# Fitting an antibody to a mixed polar and nonpolar surface

The site on the MmcQ-like protein from Lactiplantibacillus poses a problem of mixed chemistry. Its helices and loops present nonpolar side chains among carboxylates, amides and hydroxyls. A binder must cover the nonpolar patches while finding partners for the polar groups it takes out of water. Here the binder is an antibody Fv, made of heavy and light variable domains.

Target sequence: MTEKELIQLVLDQTDGELSFPFNRPGQKSTVIFSVIKHRSNHKIIAMVYTQKGQVLIDVKLTPAQNDELRLSAGVEPGYHMNNRYWTTIKVNDTVVSHTELTNIILESARLTR

Starting design: VH: EVQLVQSGAEVKKPGASVKVSCKASGYDSTNGAVYWVRQAPGQGLEWIGEISRLLGRTNFNEKFKSRATLTVDTSTSTAYLELSSLRSEDTAVYYCARMTLRMYWGQGTLVTVSS VL: DIQMTQSPSSLSASVGDRVTITCKASQNIGRHLAWFQQKPGKAPKGLIYSAKKLFSGVPSRFSGSGSGTDFTLTISSLQPEDFATYYCQQNYRYPYTFGQGTKVEIK

Computed backbone of the complex, before any changes:
Amino acid sequence: MTEKELIQLVLDQTDGELSFPFNRPGQKSTVIFSVIKHRSNHKIIAMVYTQKGQVLIDVKLTPAQNDELRLSAGVEPGYHMNNRYWTTIKVNDTVVSHTELTNIILESARLTR
Amino acid sequence: EVQLVQSGAEVKKPGASVKVSCKASGYDSTNGAVYWVRQAPGQGLEWIGEISRLLGRTNFNEKFKSRATLTVDTSTSTAYLELSSLRSEDTAVYYCARMTLRMYWGQGTLVTVSS
Amino acid sequence: DIQMTQSPSSLSASVGDRVTITCKASQNIGRHLAWFQQKPGKAPKGLIYSAKKLFSGVPSRFSGSGSGTDFTLTISSLQPEDFATYYCQQNYRYPYTFGQGTKVEIK
């Protein structure tokens, strides 16, 4: 799964819109963060980026959901986000299936409404 | 350390139902996905379905959807597979499994369906 | 449904041999492929997830490669405890289908 395919998956499954709030002029970042927010309330559903050759997605879940999901290989406390609520999934290097990833994206969208 | 312990072997007649239990012991909970696989004698593995209380979803192989029920009792950390309208071709070993950092499988439950 | 086809169906090998098993998916599954080992009368054991990642506790003589439709499990130096049946499984899309298995026998 490429970064572009992952962004499209999030956009297809949610009412999200894409933005790049962390890649503004004058900032020296080597990572481009694709931020998908609800159109209605502008809360972040997911953040998609590539770092060290890994395609990554950050999603918001409850602390209890995060504790359970992080037992899975390739699922870690959120990078760059409050890791009590945010979890990073290494989408090409995880036991999380493509279908389960889709369900996790939908849950993040539900929790951020 | 997590272990999955399944209920004992069963002998059933065609048309009956069977309910196989899968109890998680140790720290690991059943809020994550539990999936079920079967293996007929001398045959390969066949995925039946999965249940995830974390995401509130149950998903089935369409072959079993009309006859299979997956449930979880979180108070006892036990997952269940119920298969109804049994036929002789349902004779198999039934396994529960969890996909975490370590892959966990139950020991298997032999279900024999004979007249 | 995504069909998974393993090759060969069986093979005979000696201790110390390099063993290669292939698995082909009927459609692109990315890296959503796992490998399992099963001995007679035992539950399957996880070897590889995400095509190339070892589960915890799996010996380094096991390796996996591939993406898309073509995948390979390799045992670099076969050991006596490796005589078993090996299955691939896709976890890209329901139902999570298995290959038909490859039996590795001593000879």

Residues are numbered sequentially along each chain. All structures and binding effects described here are computed, and none has been measured.

## Heavy CDR-H2 and light CDR-L3

In the first step, introducing heavy L55→F is predicted to raise binding to the target. The leucine in CDR-H2 rests against target I104. Phenylalanine keeps that contact and also reaches target E107, about a turn along the helix, so the larger ring probably helps by covering more surface. The substitution is carried forward.

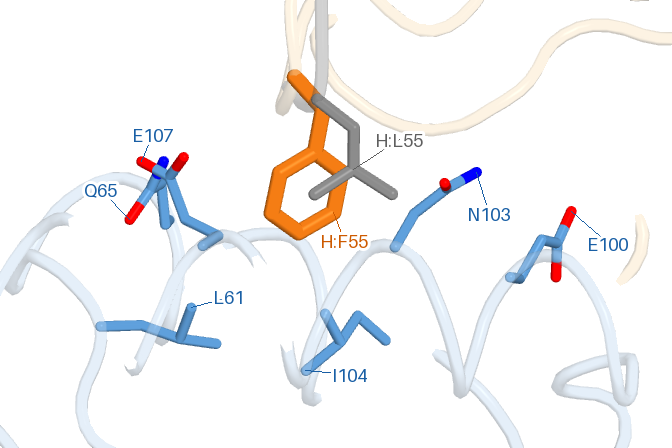
Heavy L55→F, with the old side chain in gray, the new one in orange, and target residues including Q65, I104 and E107 in blue. The close-ups each come from a single predicted structure, whose polar contacts are dashed; a bond that most other predictions lack is treated as absent in the text.

Introducing light Y96→F into the binder leaves its predicted affinity about the same. The tyrosine in CDR-L3 both touches target S97 and hydrogen-bonds to it. Phenylalanine retains the packing but has no hydroxyl for the bond, while elsewhere heavy F55 gains contact with target Q65. The hydrogen bond may be worth little overall, as often happens when water can take a partner's place. The design keeps light Y96.

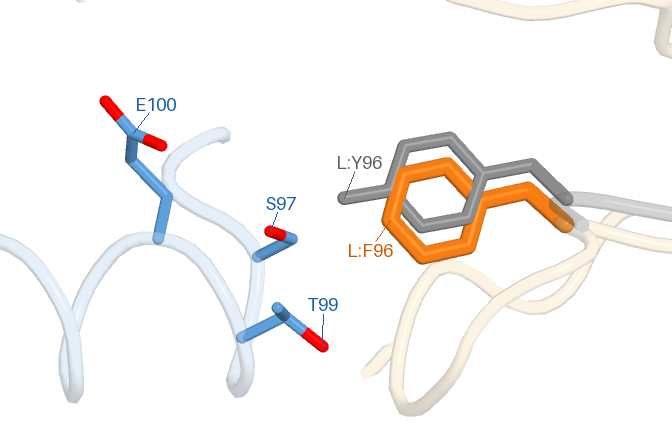
Light Y96→F beside target S97, T99 and E100.

## The light framework and the surrounding loops

The next step pairs heavy L101→Y with light Y49→R, and predicted binding is far weaker than in the best design so far. Before the change, heavy L101 in CDR-H3 touches target A73, and light Y49, a framework residue, lies across target A73, T94 and V95. The variant cannot be placed reliably on the target, so its contacts are unknown. Either substitution could disturb this largely nonpolar patch, and both are dropped.

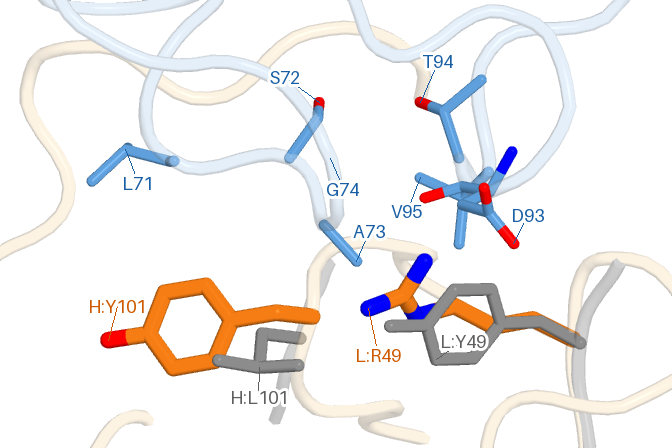
Light Y49→R and heavy L101→Y laid onto the earlier design's pose, near target L71, A73, T94 and V95.

If heavy F55→Y and light R31→S are tested together, they are expected to come out behind the best design so far. Heavy F55 packs against target I104 and E107, while light R31 in CDR-L1 touches target N92 and forms a salt bridge with D93. No dependable bound structure emerges for the variant. Burying a new hydroxyl or removing a charge pair could each carry a cost, but this step cannot separate them. Neither substitution is kept.

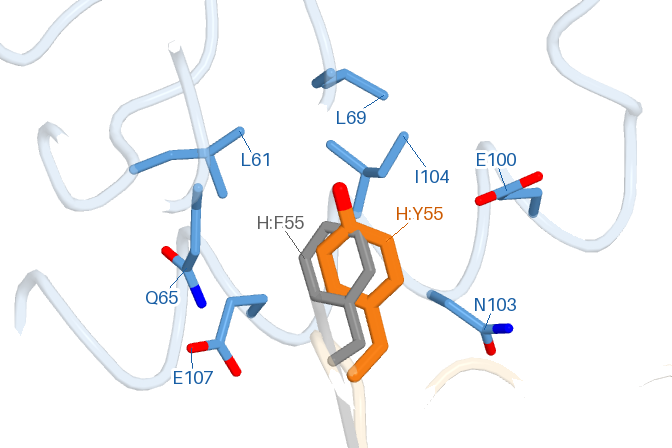
Heavy F55→Y among target Q65, L69, I104 and E107.

Against the best design so far, light Y49→Q likely loses on predicted binding, and by a large margin. The ring that covers target A73, T94 and V95 is gone, and the variant's position on the target becomes uncertain. A smaller, flexible amide is presumably a poor replacement for that broad face. This single change suggests that losing light Y49 could also account for the failure of the pair containing Y49→R. The tyrosine stays.

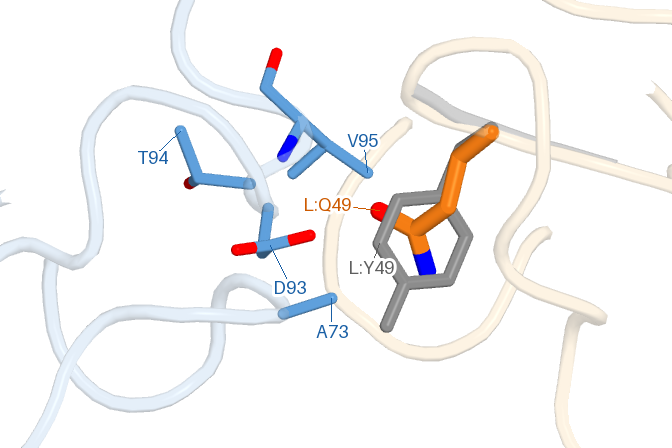
Light Y49→Q laid onto the earlier design's pose, with target A73, D93, T94 and V95.

## Heavy CDR-H3 with light CDR-L3 and CDR-L1

I'd call heavy T100→L together with light Y94→R a predicted loser for binding the target. In CDR-H3, the threonine only grazes target L71, S72 and A73, whereas leucine settles against L71. In CDR-L3, the tyrosine rests on target T99, which arginine scarcely reaches. Light H32 also loses its contact with target H98. The packing lost by the light chain may outweigh what the heavy chain gains, and the pair is set aside.

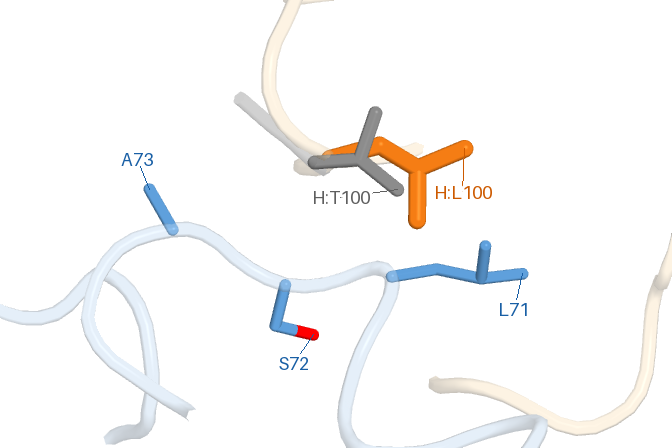
Heavy T100→L next to target L71, S72 and A73.

Introducing light H32→F is predicted to raise binding. Both rings at this CDR-L1 position lie against target S97 and H98, but with phenylalanine a new hydrogen bond appears between the backbones of light N91 and target H98. The less polar ring may seat this stretch of the target better, letting the main chains meet. A substitution can thus matter through its neighbours even when its own partners stay the same. Light F32 is carried forward.

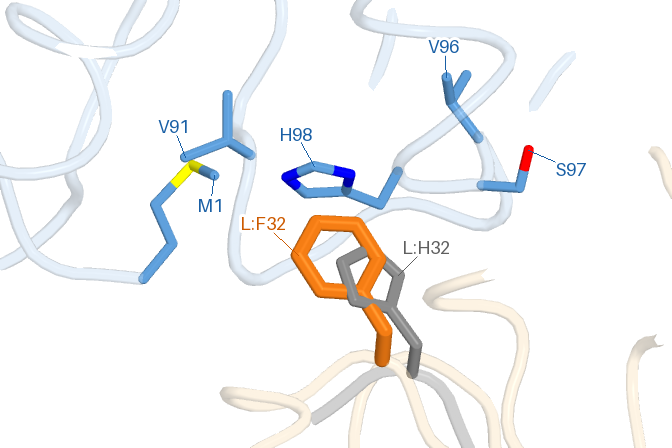
Light H32→F with target M1, V96, S97 and H98.

Introducing heavy T100→L alone into the binder increases its predicted affinity. Threonine's glancing contacts with target L71, S72, A73 and V95 give way to steady packing against L71, probably because the longer side chain spans the gap. Heavy L100 is kept. This points to light Y94→R as the liability in the earlier pair, although the arrival of light F32 makes the comparison imperfect.

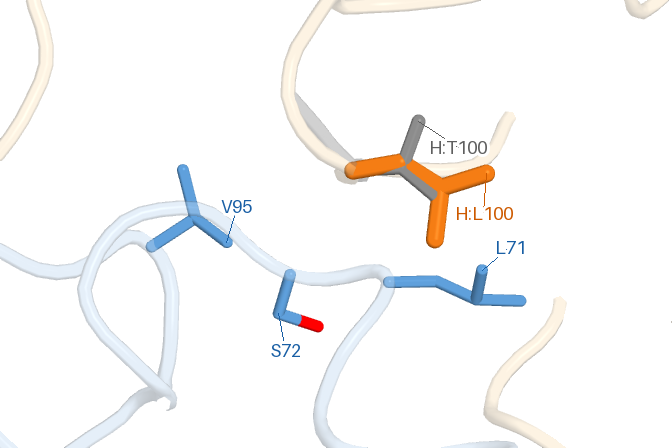
Heavy T100→L beside target L71, S72 and V95.

Light G30→Y with light R31→S, compared with the best design so far, gives stronger predicted binding. The glycine has no lasting contact, whereas tyrosine reaches M1 and E5 at the target's amino terminus. Next door, serine hydrogen-bonds to target N92, where arginine's only steady contact in the best design so far is packing. The added aromatic surface and the new bond may both contribute, and the two substitutions go forward together.

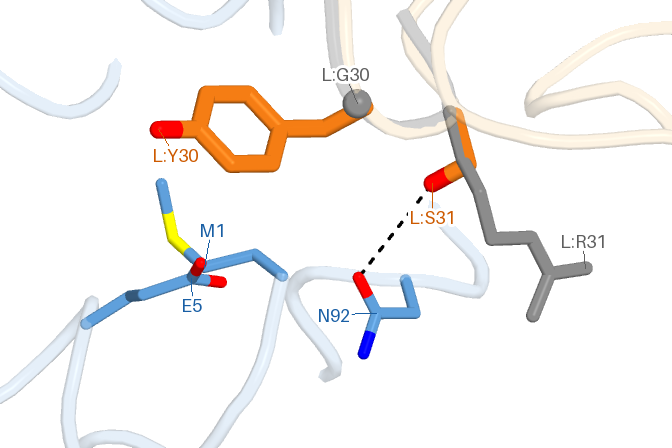
Light G30→Y and R31→S near target M1, E5 and N92.

If heavy L100→Q is tested, it is expected to come out level with the best design so far. Glutamine lies against target L71 just as leucine does. Since both extend farther than threonine, this position seems to reward reach more than a strictly nonpolar side chain. Heavy L100 remains.

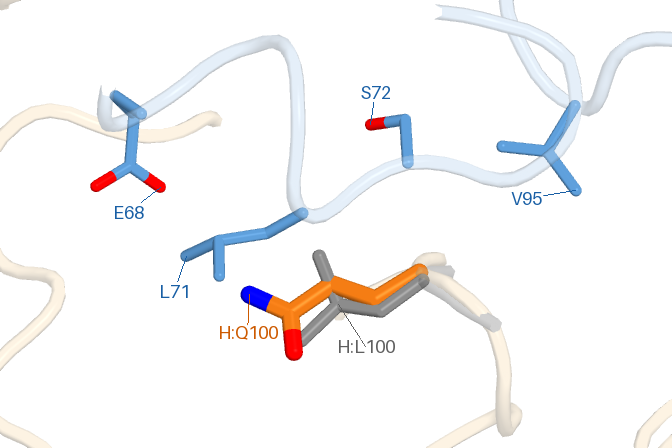
Heavy L100→Q with target E68, L71, S72 and V95.

## Polar contacts in CDR-H2, CDR-L3 and CDR-L1

Against the best design so far, heavy S52→N with light Y96→H likely wins on predicted binding. The serine in CDR-H2 has no steady partner, while asparagine hydrogen-bonds to target E100. The light-chain histidine retains the bond that tyrosine now makes to target T99, but gives up both bonding and packing with S97.

Elsewhere, heavy L54 gains a backbone hydrogen bond to target Q65, and heavy D28 comes close to target E68, a potentially repulsive pairing. The new bonds plausibly outweigh these costs, although neither substitution can take the credit alone. Both are kept.

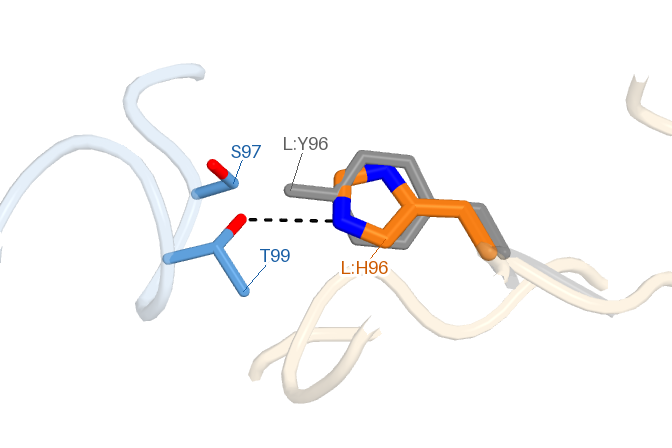
Light Y96→H beside target S97 and T99.

I'd call light S31→N neutral for predicted binding. By this stage the serine only brushes target N92. Asparagine packs against that residue and hydrogen-bonds to the backbone of target M1, but light S50 loses its bond to the backbone of target D93. The gains and the loss may cancel, and light S31 stays.

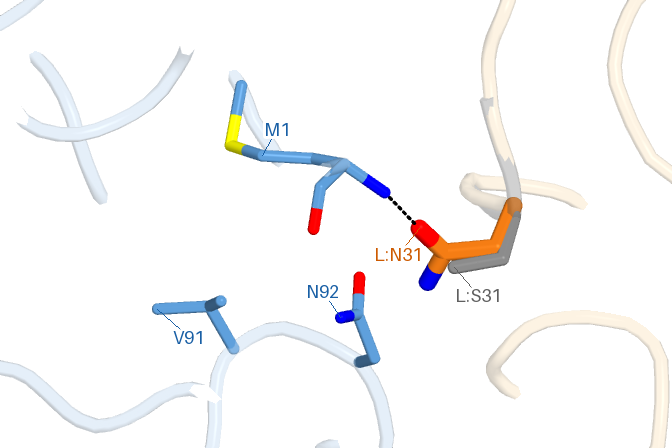
Light S31→N with target M1, V91 and N92.

## Light CDR-L2 and the heavy-chain loops

Introducing heavy L101→F with light K53→W is predicted to leave binding essentially intact. Phenylalanine preserves the main-chain hydrogen bond to target L71 and extends the packing from A73 to include L71 and S72. In CDR-L2, tryptophan still lies against target D93 but replaces lysine's salt bridge with a hydrogen bond, and light S50 loses its bond to that residue's backbone. Extra packing may simply offset weaker polar interactions. Neither substitution is adopted.

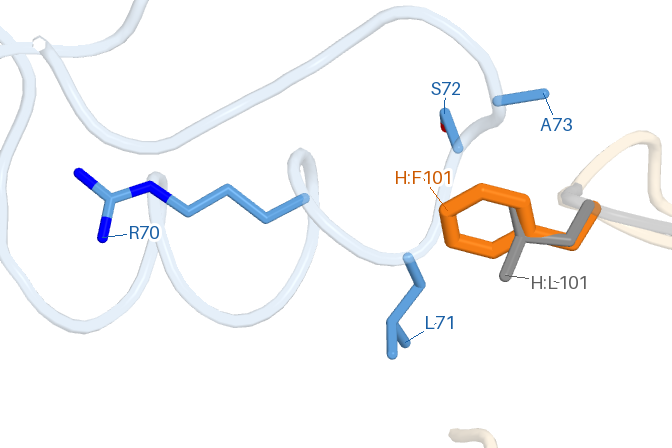
Heavy L101→F along target R70, L71, S72 and A73.

Introducing heavy A33→L into the binder sharply decreases its predicted affinity. This CDR-H1 alanine has no steady target contact, and the variant yields no reliable complex, so contacts do not explain the result. One possibility is that leucine crowds its surroundings and displaces the binding loops. The design retains heavy A33.

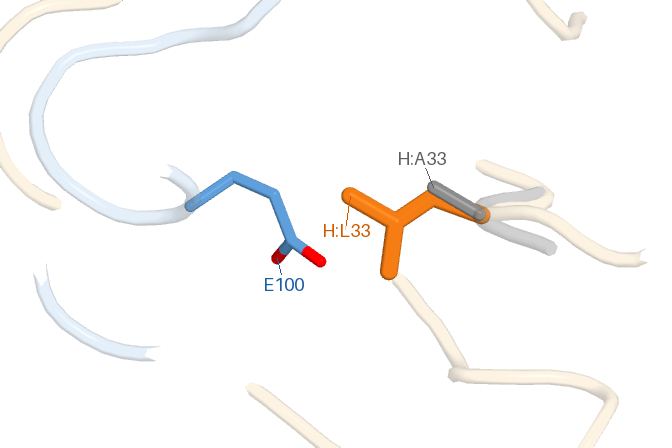
Heavy A33→L laid onto the earlier design's pose, near target E100.

Light K52→S is about equivalent to the best design so far in predicted binding. The lysine forms a salt bridge with target D93, while serine finds no lasting partner. Nearby, light S50 gives up its packing and hydrogen bond with target D93 and bonds to the backbone of T94 instead. The bridge may be dispensable because light K53 also pairs with target D93. Light K52 is retained.

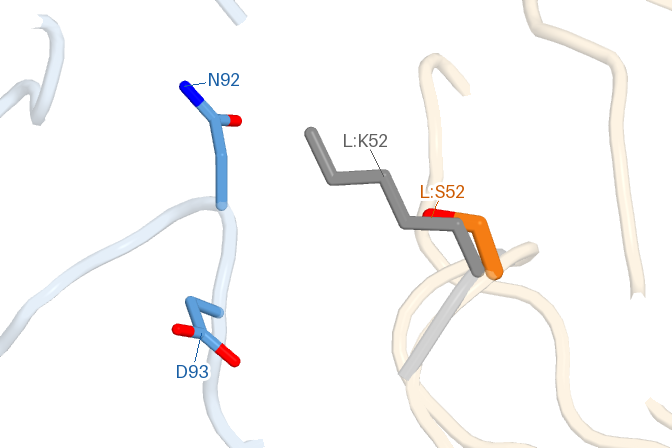
Light K52→S beside target N92 and D93.

## The whole interface

The best design overall carries heavy S52→N, L55→F and T100→L, together with light G30→Y, R31→S, H32→F and Y96→H. It is predicted to bind far better than the starting design, and its interface is modelled with confidence.

Final design: VH: EVQLVQSGAEVKKPGASVKVSCKASGYDSTNGAVYWVRQAPGQGLEWIGEINRLFGRTNFNEKFKSRATLTVDTSTSTAYLELSSLRSEDTAVYYCARMLLRMYWGQGTLVTVSS VL: DIQMTQSPSSLSASVGDRVTITCKASQNIYSFLAWFQQKPGKAPKGLIYSAKKLFSGVPSRFSGSGSGTDFTLTISSLQPEDFATYYCQQNYRYPHTFGQGTKVEIK

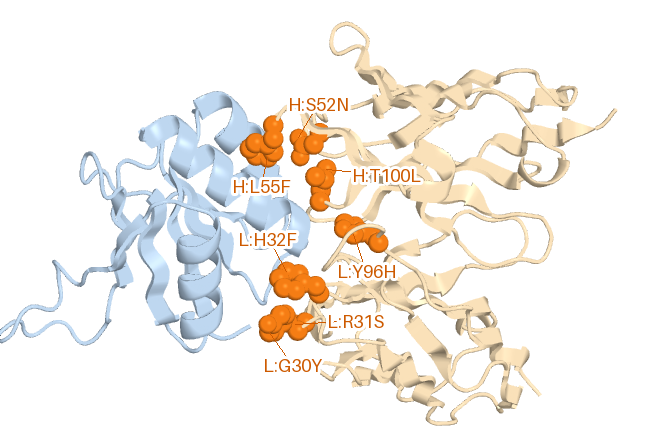
The final complex, with the target in pale blue, the binder in pale orange and the side chains that differ from the start as orange spheres.

The predictions favor aromatic faces at several patches: light Y49 over target A73, T94 and V95, heavy F55 against target I104 and E107, and light F32 against target S97 and H98. Heavy position 100 needs enough reach to meet target L71, which leucine and glutamine both supply. Light Y30 on target M1 and E5 also appears useful, though its evidence comes paired with light S31.

Around this packing, the favored design supplies polar partners. Heavy R98, S29 and the G32 backbone engage target E68, and the heavy L101 backbone pairs with that of target L71. Light K52 and K53 meet target D93, although both charges do not seem necessary. Heavy N52 and light H96, supported only as a pair, hydrogen-bond to target E100 and T99 respectively.

The predictions argue against a flexible polar side chain at light position 49 and, less directly, against arginine at light position 94. They also favor keeping heavy position 33 small, even though it makes no steady contact with the target.